# Designing a minibinder for a Nocardioides carbonic anhydrase

The target is a carbonic anhydrase from Nocardioides. The site is a mostly helical surface that mixes nonpolar side chains with polar and charged ones.

Target sequence: MTGPTFGAALTCIDGRITGLVVEHLRTTWGVDHVDVVTTPGPETSSGLAAPHLWEALQVSVERHGTHDVAVVGHTDCAANPAADDDRRSQIRDAVAVARTRLPGTTVTGWLAHTHEQRLEEVA

The starting binder, 87 residues long: QSLEEFVEYFGKFDKEEFEEFLEFIAEYLENHGLEIDDLSNSIKFDYYAVATLLERHEDKDFSKDTRELLAFLMEELVEQLIEEFEN

Co-folded model of the target and the binder:
Amino acid sequence: MTGPTFGAALTCIDGRITGLVVEHLRTTWGVDHVDVVTTPGPETSSGLAAPHLWEALQVSVERHGTHDVAVVGHTDCAANPAADDDRRSQIRDAVAVARTRLPGTTVTGWLAHTHEQRLEEVA
Amino acid sequence: QSLEEFVEYFGKFDKEEFEEFLEFIAEYLENHGLEIDDLSNSIKFDYYAVATLLERHEDKDFSKDTRELLAFLMEELVEQLIEEFEN
Repeated sequence: MTGPTFGAALTCIDGRITGLVVEHLRTTWGVDHVDVVTTPGPETSSGLAAPHLWEALQVSVERHGTHDVAVVGHTDCAANPAADDDRRSQIRDAVAVARTRLPGTTVTGWLAHTHEQRLEEVA
Repeated sequence: QSLEEFVEYFGKFDKEEFEEFLEFIAEYLENHGLEIDDLSNSIKFDYYAVATLLERHEDKDFSKDTRELLAFLMEELVEQLIEEFEN
């Protein structure tokens, strides 16, 4: 029996990218839905310190059978005025953290290019 | 000499200082008859996150952003150890 399938994204609160992120990942993973957990600048230490973030992602894993998880930063982010190469490095570090917190999942990292409306896989 | 005394300094640690402190935590646990894998998942995951990040940055190209993340994770780890063993 097949039910709906899910992935999950940890992404910024910025509404300019949310729809793009969901549709790109849904298509990339071939799943029916993408659960969304948000924090301003998820690639930053402040963003990753947000309360209940890992609990929400774990709910997606446990209740929806989520196997694929994305950490998604974006260009032109008010919460993270870093240069884009530094932002890429932060995303890679955030993915490393997420992989320890979500054993048994496949975690990837992405940079959403806000103005170009495209995702770049960075980890 | 409590673990709490170190927390205010994590934001200033370089890579070697983080590595030495991780070794200190391993010794702290050994003195309680424990290894990291004996502890709750919350503590283990913070420990392994710190270890993984330190391994990723072996070239001593230790950015402020990486240091801030390490300091946060180390603080989280230490607070949990204090709660388990010192309170």

All structures and binding outcomes here are computed predictions, not laboratory measurements.

The binder meets the target with two helices. Helix 3 lies along target D93, V97, T100 and R101, while helix 4 reaches target S45, L48, A49 and Q90. Each candidate is made from the parent sequence, the best design so far, and its edits carry forward only if predicted binding improves. Residues belong to the binder unless marked as the target's.

1. L53Y/E68Q/L69R/F72W replaces two leucines that flank target D93, a glutamate grazing target S45 and a phenylalanine resting on target A49. Per the modelling, the set appears to compromise binding severely. The binder can no longer be placed reliably, perhaps because three larger side chains crowd the interface.

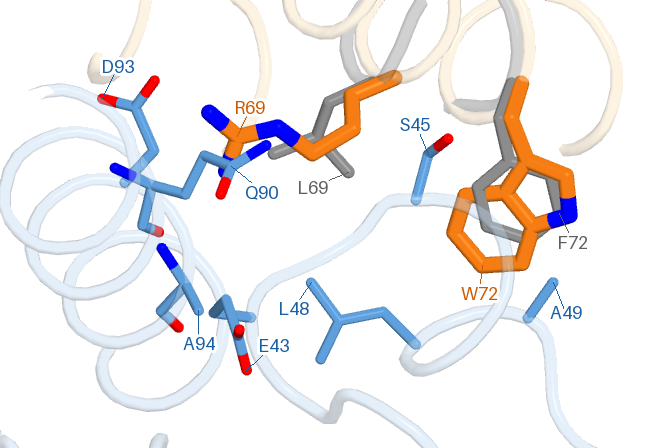
L69R/F72W overlaid on the parent's pose near target S45, L48, A49 and D93, with old side chains gray, new ones orange and target residues blue. The close-ups each come from a single predicted structure, whose polar contacts are dashed; the text follows the consensus of the predictions, so the two can differ.

2. F45W/D46F/R56V/E68Q changes the ring lying on target T100, R101 and P103, the salt-bridge partners of target R101 and R92, and the peripheral E68. Predicted binding after these edits is weaker. W45 reaches target W54 and V97 and hydrogen-bonds to target T100, but the other new residues make no lasting contact. E76 also loses its bridge to target R101, so the added packing may not repay the lost polar contacts.

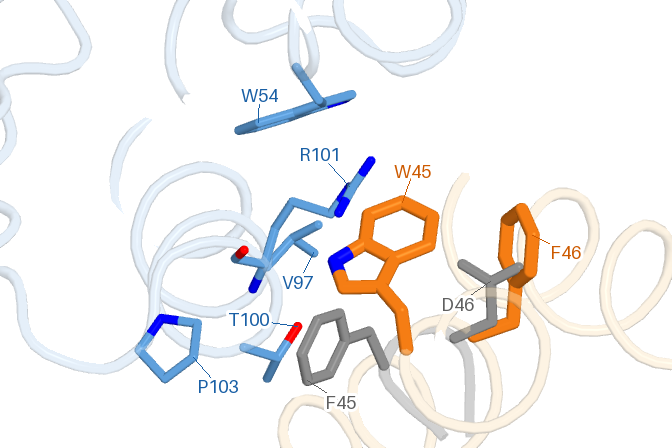
F45W/D46F beside target W54, V97, T100, R101 and P103.

3. A49H/R56N/F72W/L73S alters residues touching target T100, D93, A49 and, lightly, V97, respectively. Here the combination sharply lowers predicted binding. No dependable complex emerges, plausibly because histidine and tryptophan need extra room while serine removes nonpolar surface.

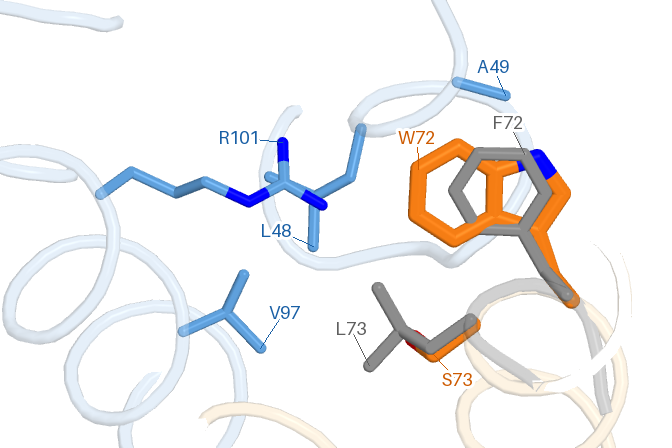
F72W/L73S overlaid on the parent's pose near target L48, A49, V97 and R101.

4. Y48I/L53M/R56I/F72M edits a tyrosine skimming target T100, the leucine on target D93 and V97, the arginine bridging to target D93 and the ring on target A49. Bottom line: much poorer predicted binding. I48 settles on target T100 and M72 on target S45 and A49, while M53 loses target V97 and I56 only brushes target A96. These modest shifts don't explain so large a drop.

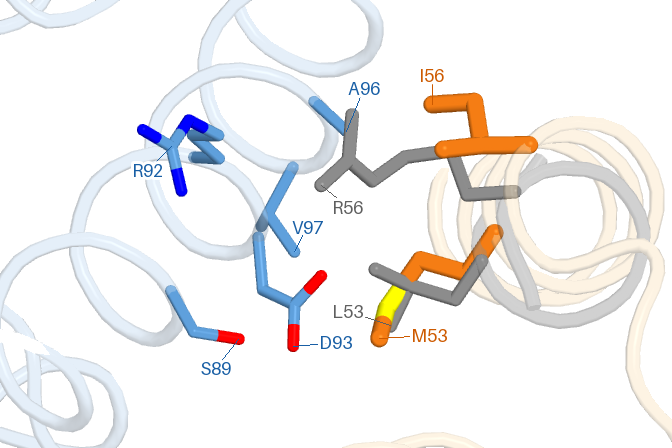
L53M/R56I beside target R92, D93, A96 and V97.

5. F45Y/A49S/R56S/E68P changes both residues packed against target T100, along with the bridge to target D93 and a faint contact with target S45. This variant is predicted to bind far less avidly than the parent sequence. Y45 keeps only target R101, S49 meets target V97, and S56 and P68 make no stable contact. Reduced packing may contribute, and proline, lacking a backbone NH, may disturb helix 4.

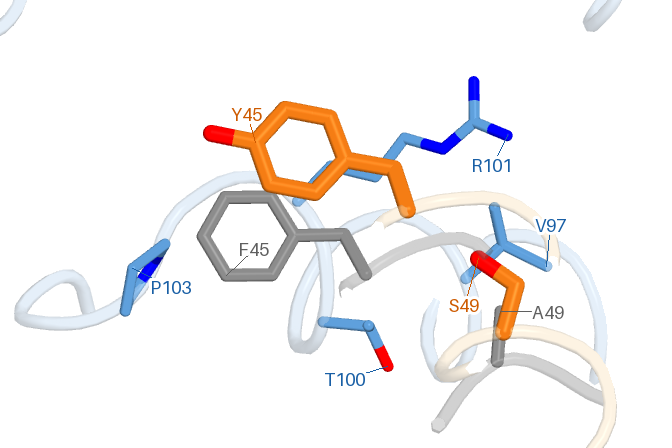
F45Y/A49S beside target V97, T100, R101 and P103.

6. F45H/T52V swaps the ring spanning target T100, R101 and P103 and a threonine just reaching target A96 and T100. In the model, the pair appears to compromise binding. H45 gains hydrogen bonds to target T100 but gives up target P103, V52 grazes target A96, and L69 slips off target D93. Broad nonpolar contact may matter more at position 45 than hydrogen bonds.

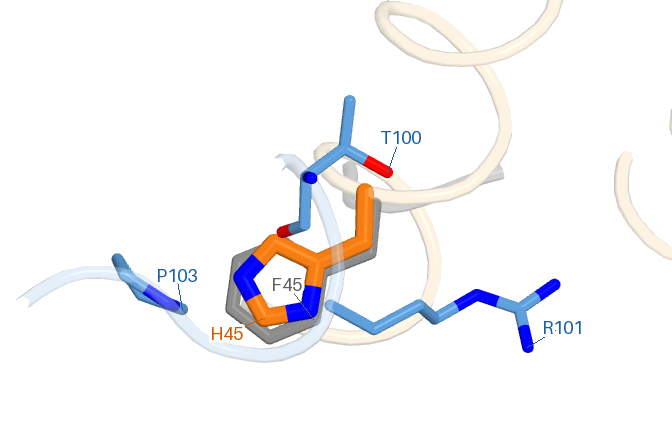
F45H beside target T100, R101 and P103.

7. R56L/F72M replaces the arginine that lies against target R92 and pairs with target D93, plus the ring on target A49. Predicted binding after these edits is stronger, and this becomes the parent sequence. L56 touches the target only lightly and L53 loses target V97, but M72 covers both target L48 and A49. Flexible methionine may fit better, and leucine avoids a positive charge beside target R92, though neither effect is isolated.

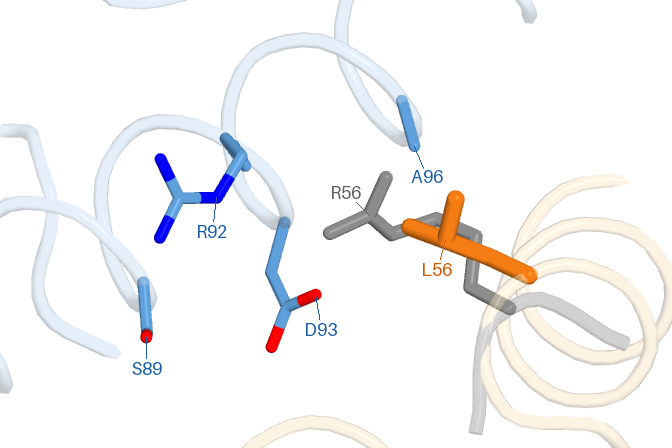
R56L beside target S89, R92, D93 and A96.

8. F45I/Y48N/L56Q/E68R changes the ring over target T100, R101 and P103 and three residues glancing off target T100, D93 and S45. Here the edits greatly lower predicted binding. R68 hydrogen-bonds to target S46, but I45 misses target P103 and D65 loses its hydrogen bond to target Q90. Isoleucine may be too short to stand in for the ring.

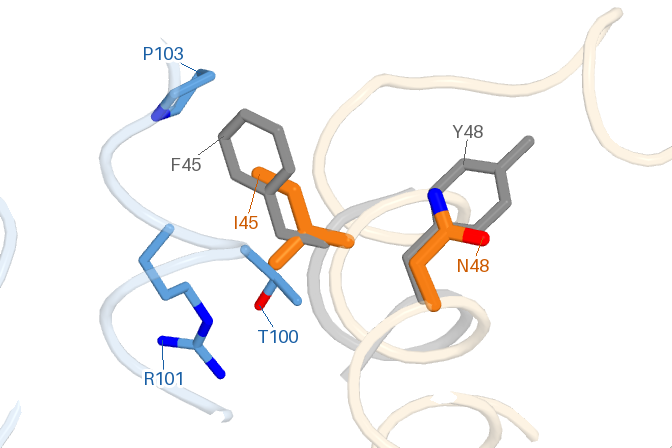
F45I/Y48N beside target T100, R101 and P103.

9. S42D/L53V alters a serine with no regular target contact and the leucine on target D93. Bottom line: predicted binding is essentially unaffected, so the parent sequence stays. D42 forms a salt bridge with target R101, V53 makes only light contacts, and T52 takes over from F45 and A49 against target T100. Gains and losses may cancel.

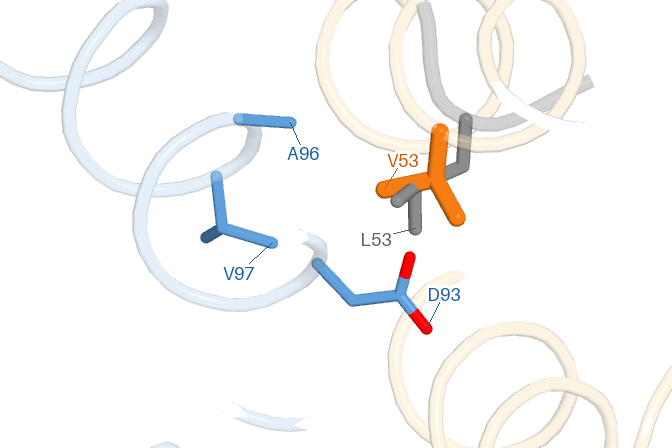
L53V beside target D93, A96 and V97.

10. E20G/A49G removes a helix 2 side chain outside the interface and the methyl group on target T100. The variant is expected to bind about as well as the parent sequence. G49 scarcely reaches target T100, but L53 regains target V97, which may compensate.

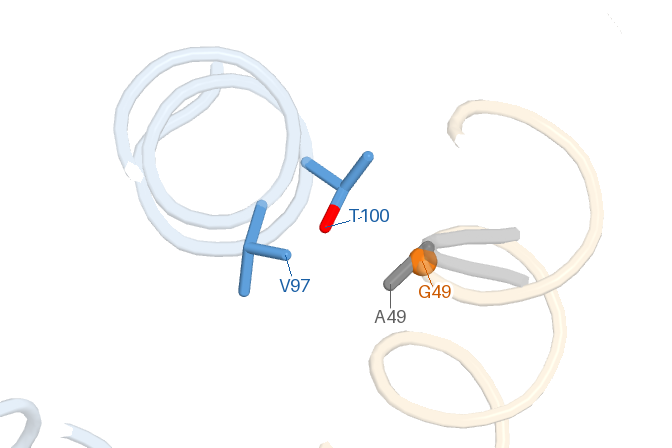
A49G beside target V97 and T100.

11. I25V/D46N/Y48L/E76Q changes a noncontacting isoleucine, the tyrosine skimming target T100 and both acids paired with target R101. Per the modelling, the set appears to boost binding, and all four edits enter the parent sequence. N46 hydrogen-bonds to target R101, L48 and Q76 touch the target lightly, and V25 stays clear. L53 picks up target V97 while A49 leaves target T100. The two salt bridges seem dispensable, but no single edit can take the credit.

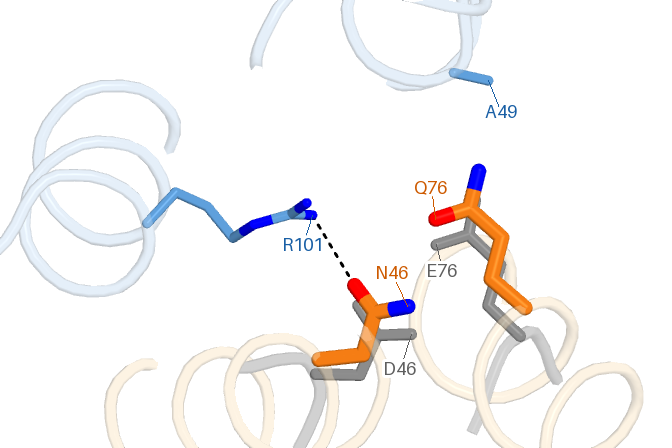
D46N/E76Q beside target A49 and R101.

12. A49G/F62L edits the alanine, now resting on target V97, and a loop residue with no lasting target contact. Predicted binding afterward is about the same. G49 grazes target T100, L62 stays clear and F45 loses target P103. Neither the methyl group nor that one ring contact seems essential.

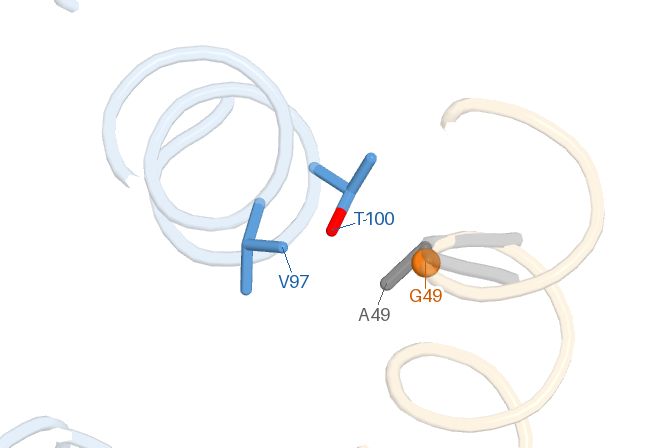
A49G near target V97 and T100.

13. E20G/L70I changes two residues that make no consistent contact with the target. Here the pair lowers predicted binding. Neither replacement engages the target, so contacts offer no explanation. Since E20G is tolerated in candidate 10, suspicion falls on I70, whose branching may suit helix 4 less well.

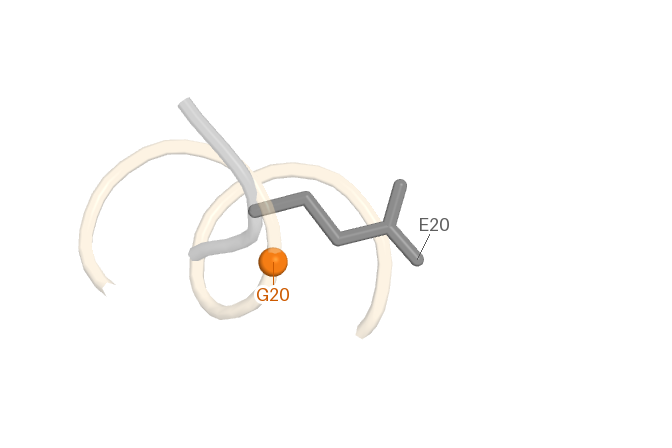
E20G, with no target residue near enough to draw.

14. H57F/D65E/L69A/L73K replaces the histidine hydrogen-bonded to target D93, the aspartate against target Q90, and leucines covering target S45, L48, D93 and V97. Bottom line: far poorer predicted binding. The model finds no convincing placement. Losing a hydrogen bond, shrinking one leucine and putting a charge beside target V97 could each contribute.

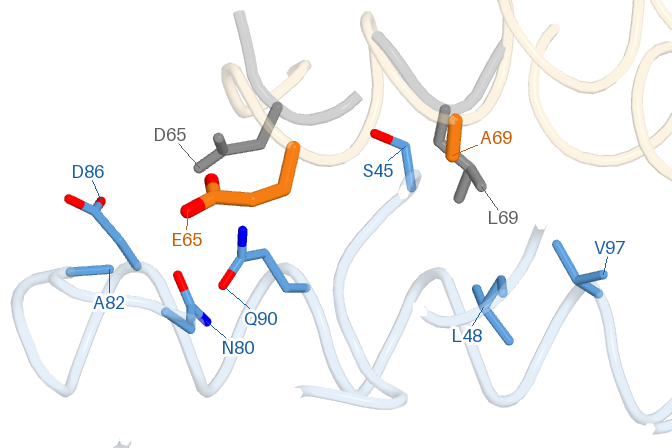
D65E/L69A overlaid on the parent's pose near target S45, L48, D86 and Q90.

15. D14S/H57N alters a noncontacting loop residue and the histidine that both hydrogen-bonds to and leans on target D93. The variant is predicted to bind less avidly than the parent sequence. N57 keeps the hydrogen bond but loses the packing, suggesting that the ring matters, although D14S could also play a part.

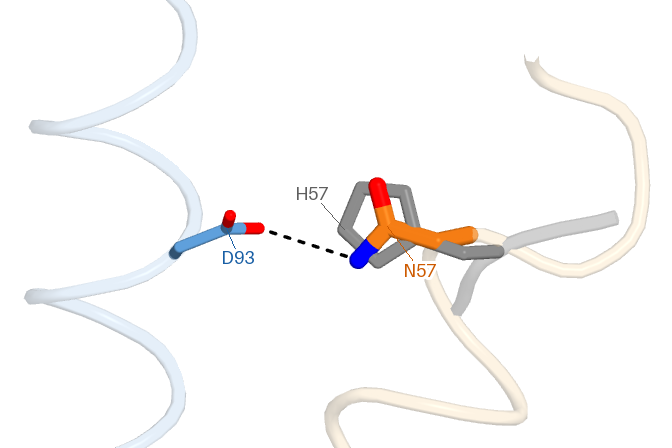
H57N beside target D93.

16. D38T/S42D changes a loop aspartate outside the interface and a serine now just reaching target R101. In the model, the pair appears to be neutral. T38 stays clear and D42 again bridges to target R101. The cost of stripping water from both charges may offset their attraction.

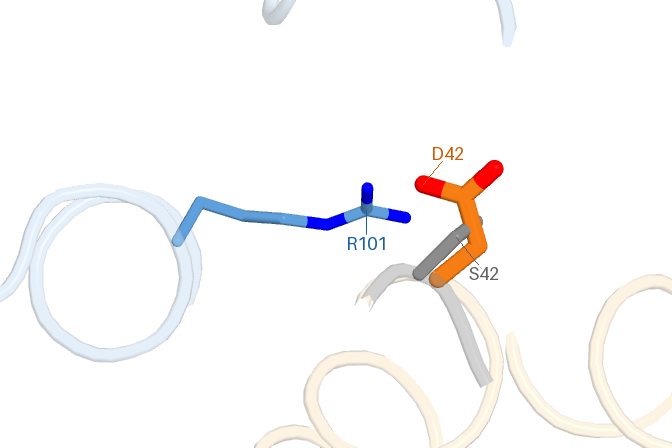
S42D beside target R101.

17. E68Q/Q76I edits residues that brush target S45 and A49, respectively. Predicted binding after these edits is weaker. Q68 keeps its light contact, while I76 has none that persists. So small a change explains little, though isoleucine may be ill suited to the interface's edge.

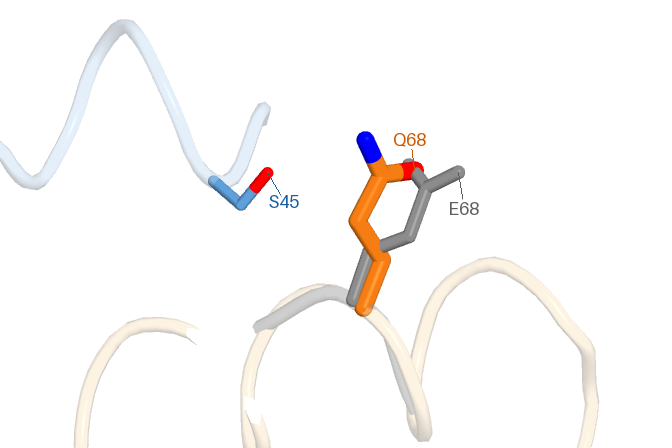
E68Q beside target S45.

The best design overall is candidate 11, which carries I25V/D46N/Y48L/R56L/F72M/E76Q. It is predicted to bind better than the starting design, with a confidently modelled interface.

Final sequence: QSLEEFVEYFGKFDKEEFEEFLEFVAEYLENHGLEIDDLSNSIKFNYLAVATLLELHEDKDFSKDTRELLAMLMEQLVEQLIEEFEN

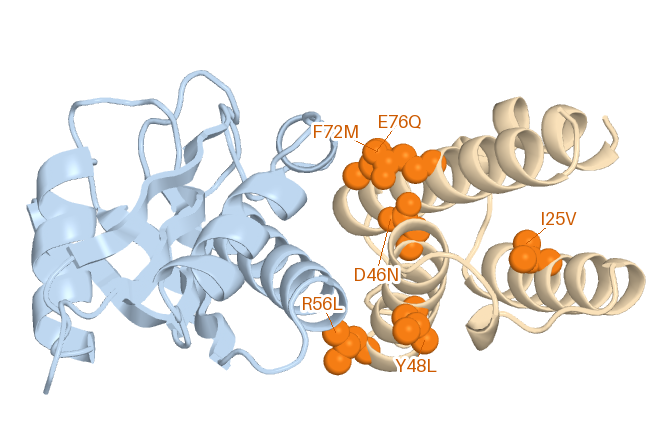
The final complex, with the target pale blue, the binder pale orange and side chains that differ from the start as orange spheres.

The predictions favor a binder that surrounds target D93 with hydrogen bonds from H57 and T66 and packing from L53 and L69. Nonpolar side chains cover the neighboring surface: L69 and M72 on target S45 and L48, and A49, L53 and L73 on target V97. Position 49 does well small, and position 53 tolerates valine alongside S42D. Phenylalanine is favored at 45, across target T100, R101 and P103. Every candidate replacing it fares worse, though always with other edits present.

Salt bridges appear optional. Neutral N46 serves target R101, leucine can occupy 56, and adding an acid at 42 brings no clear predicted gain. The predictions disfavor combinations that put tryptophan at 72, make 69 or 73 polar or charged, remove the histidine at 57, or place proline in helix 4.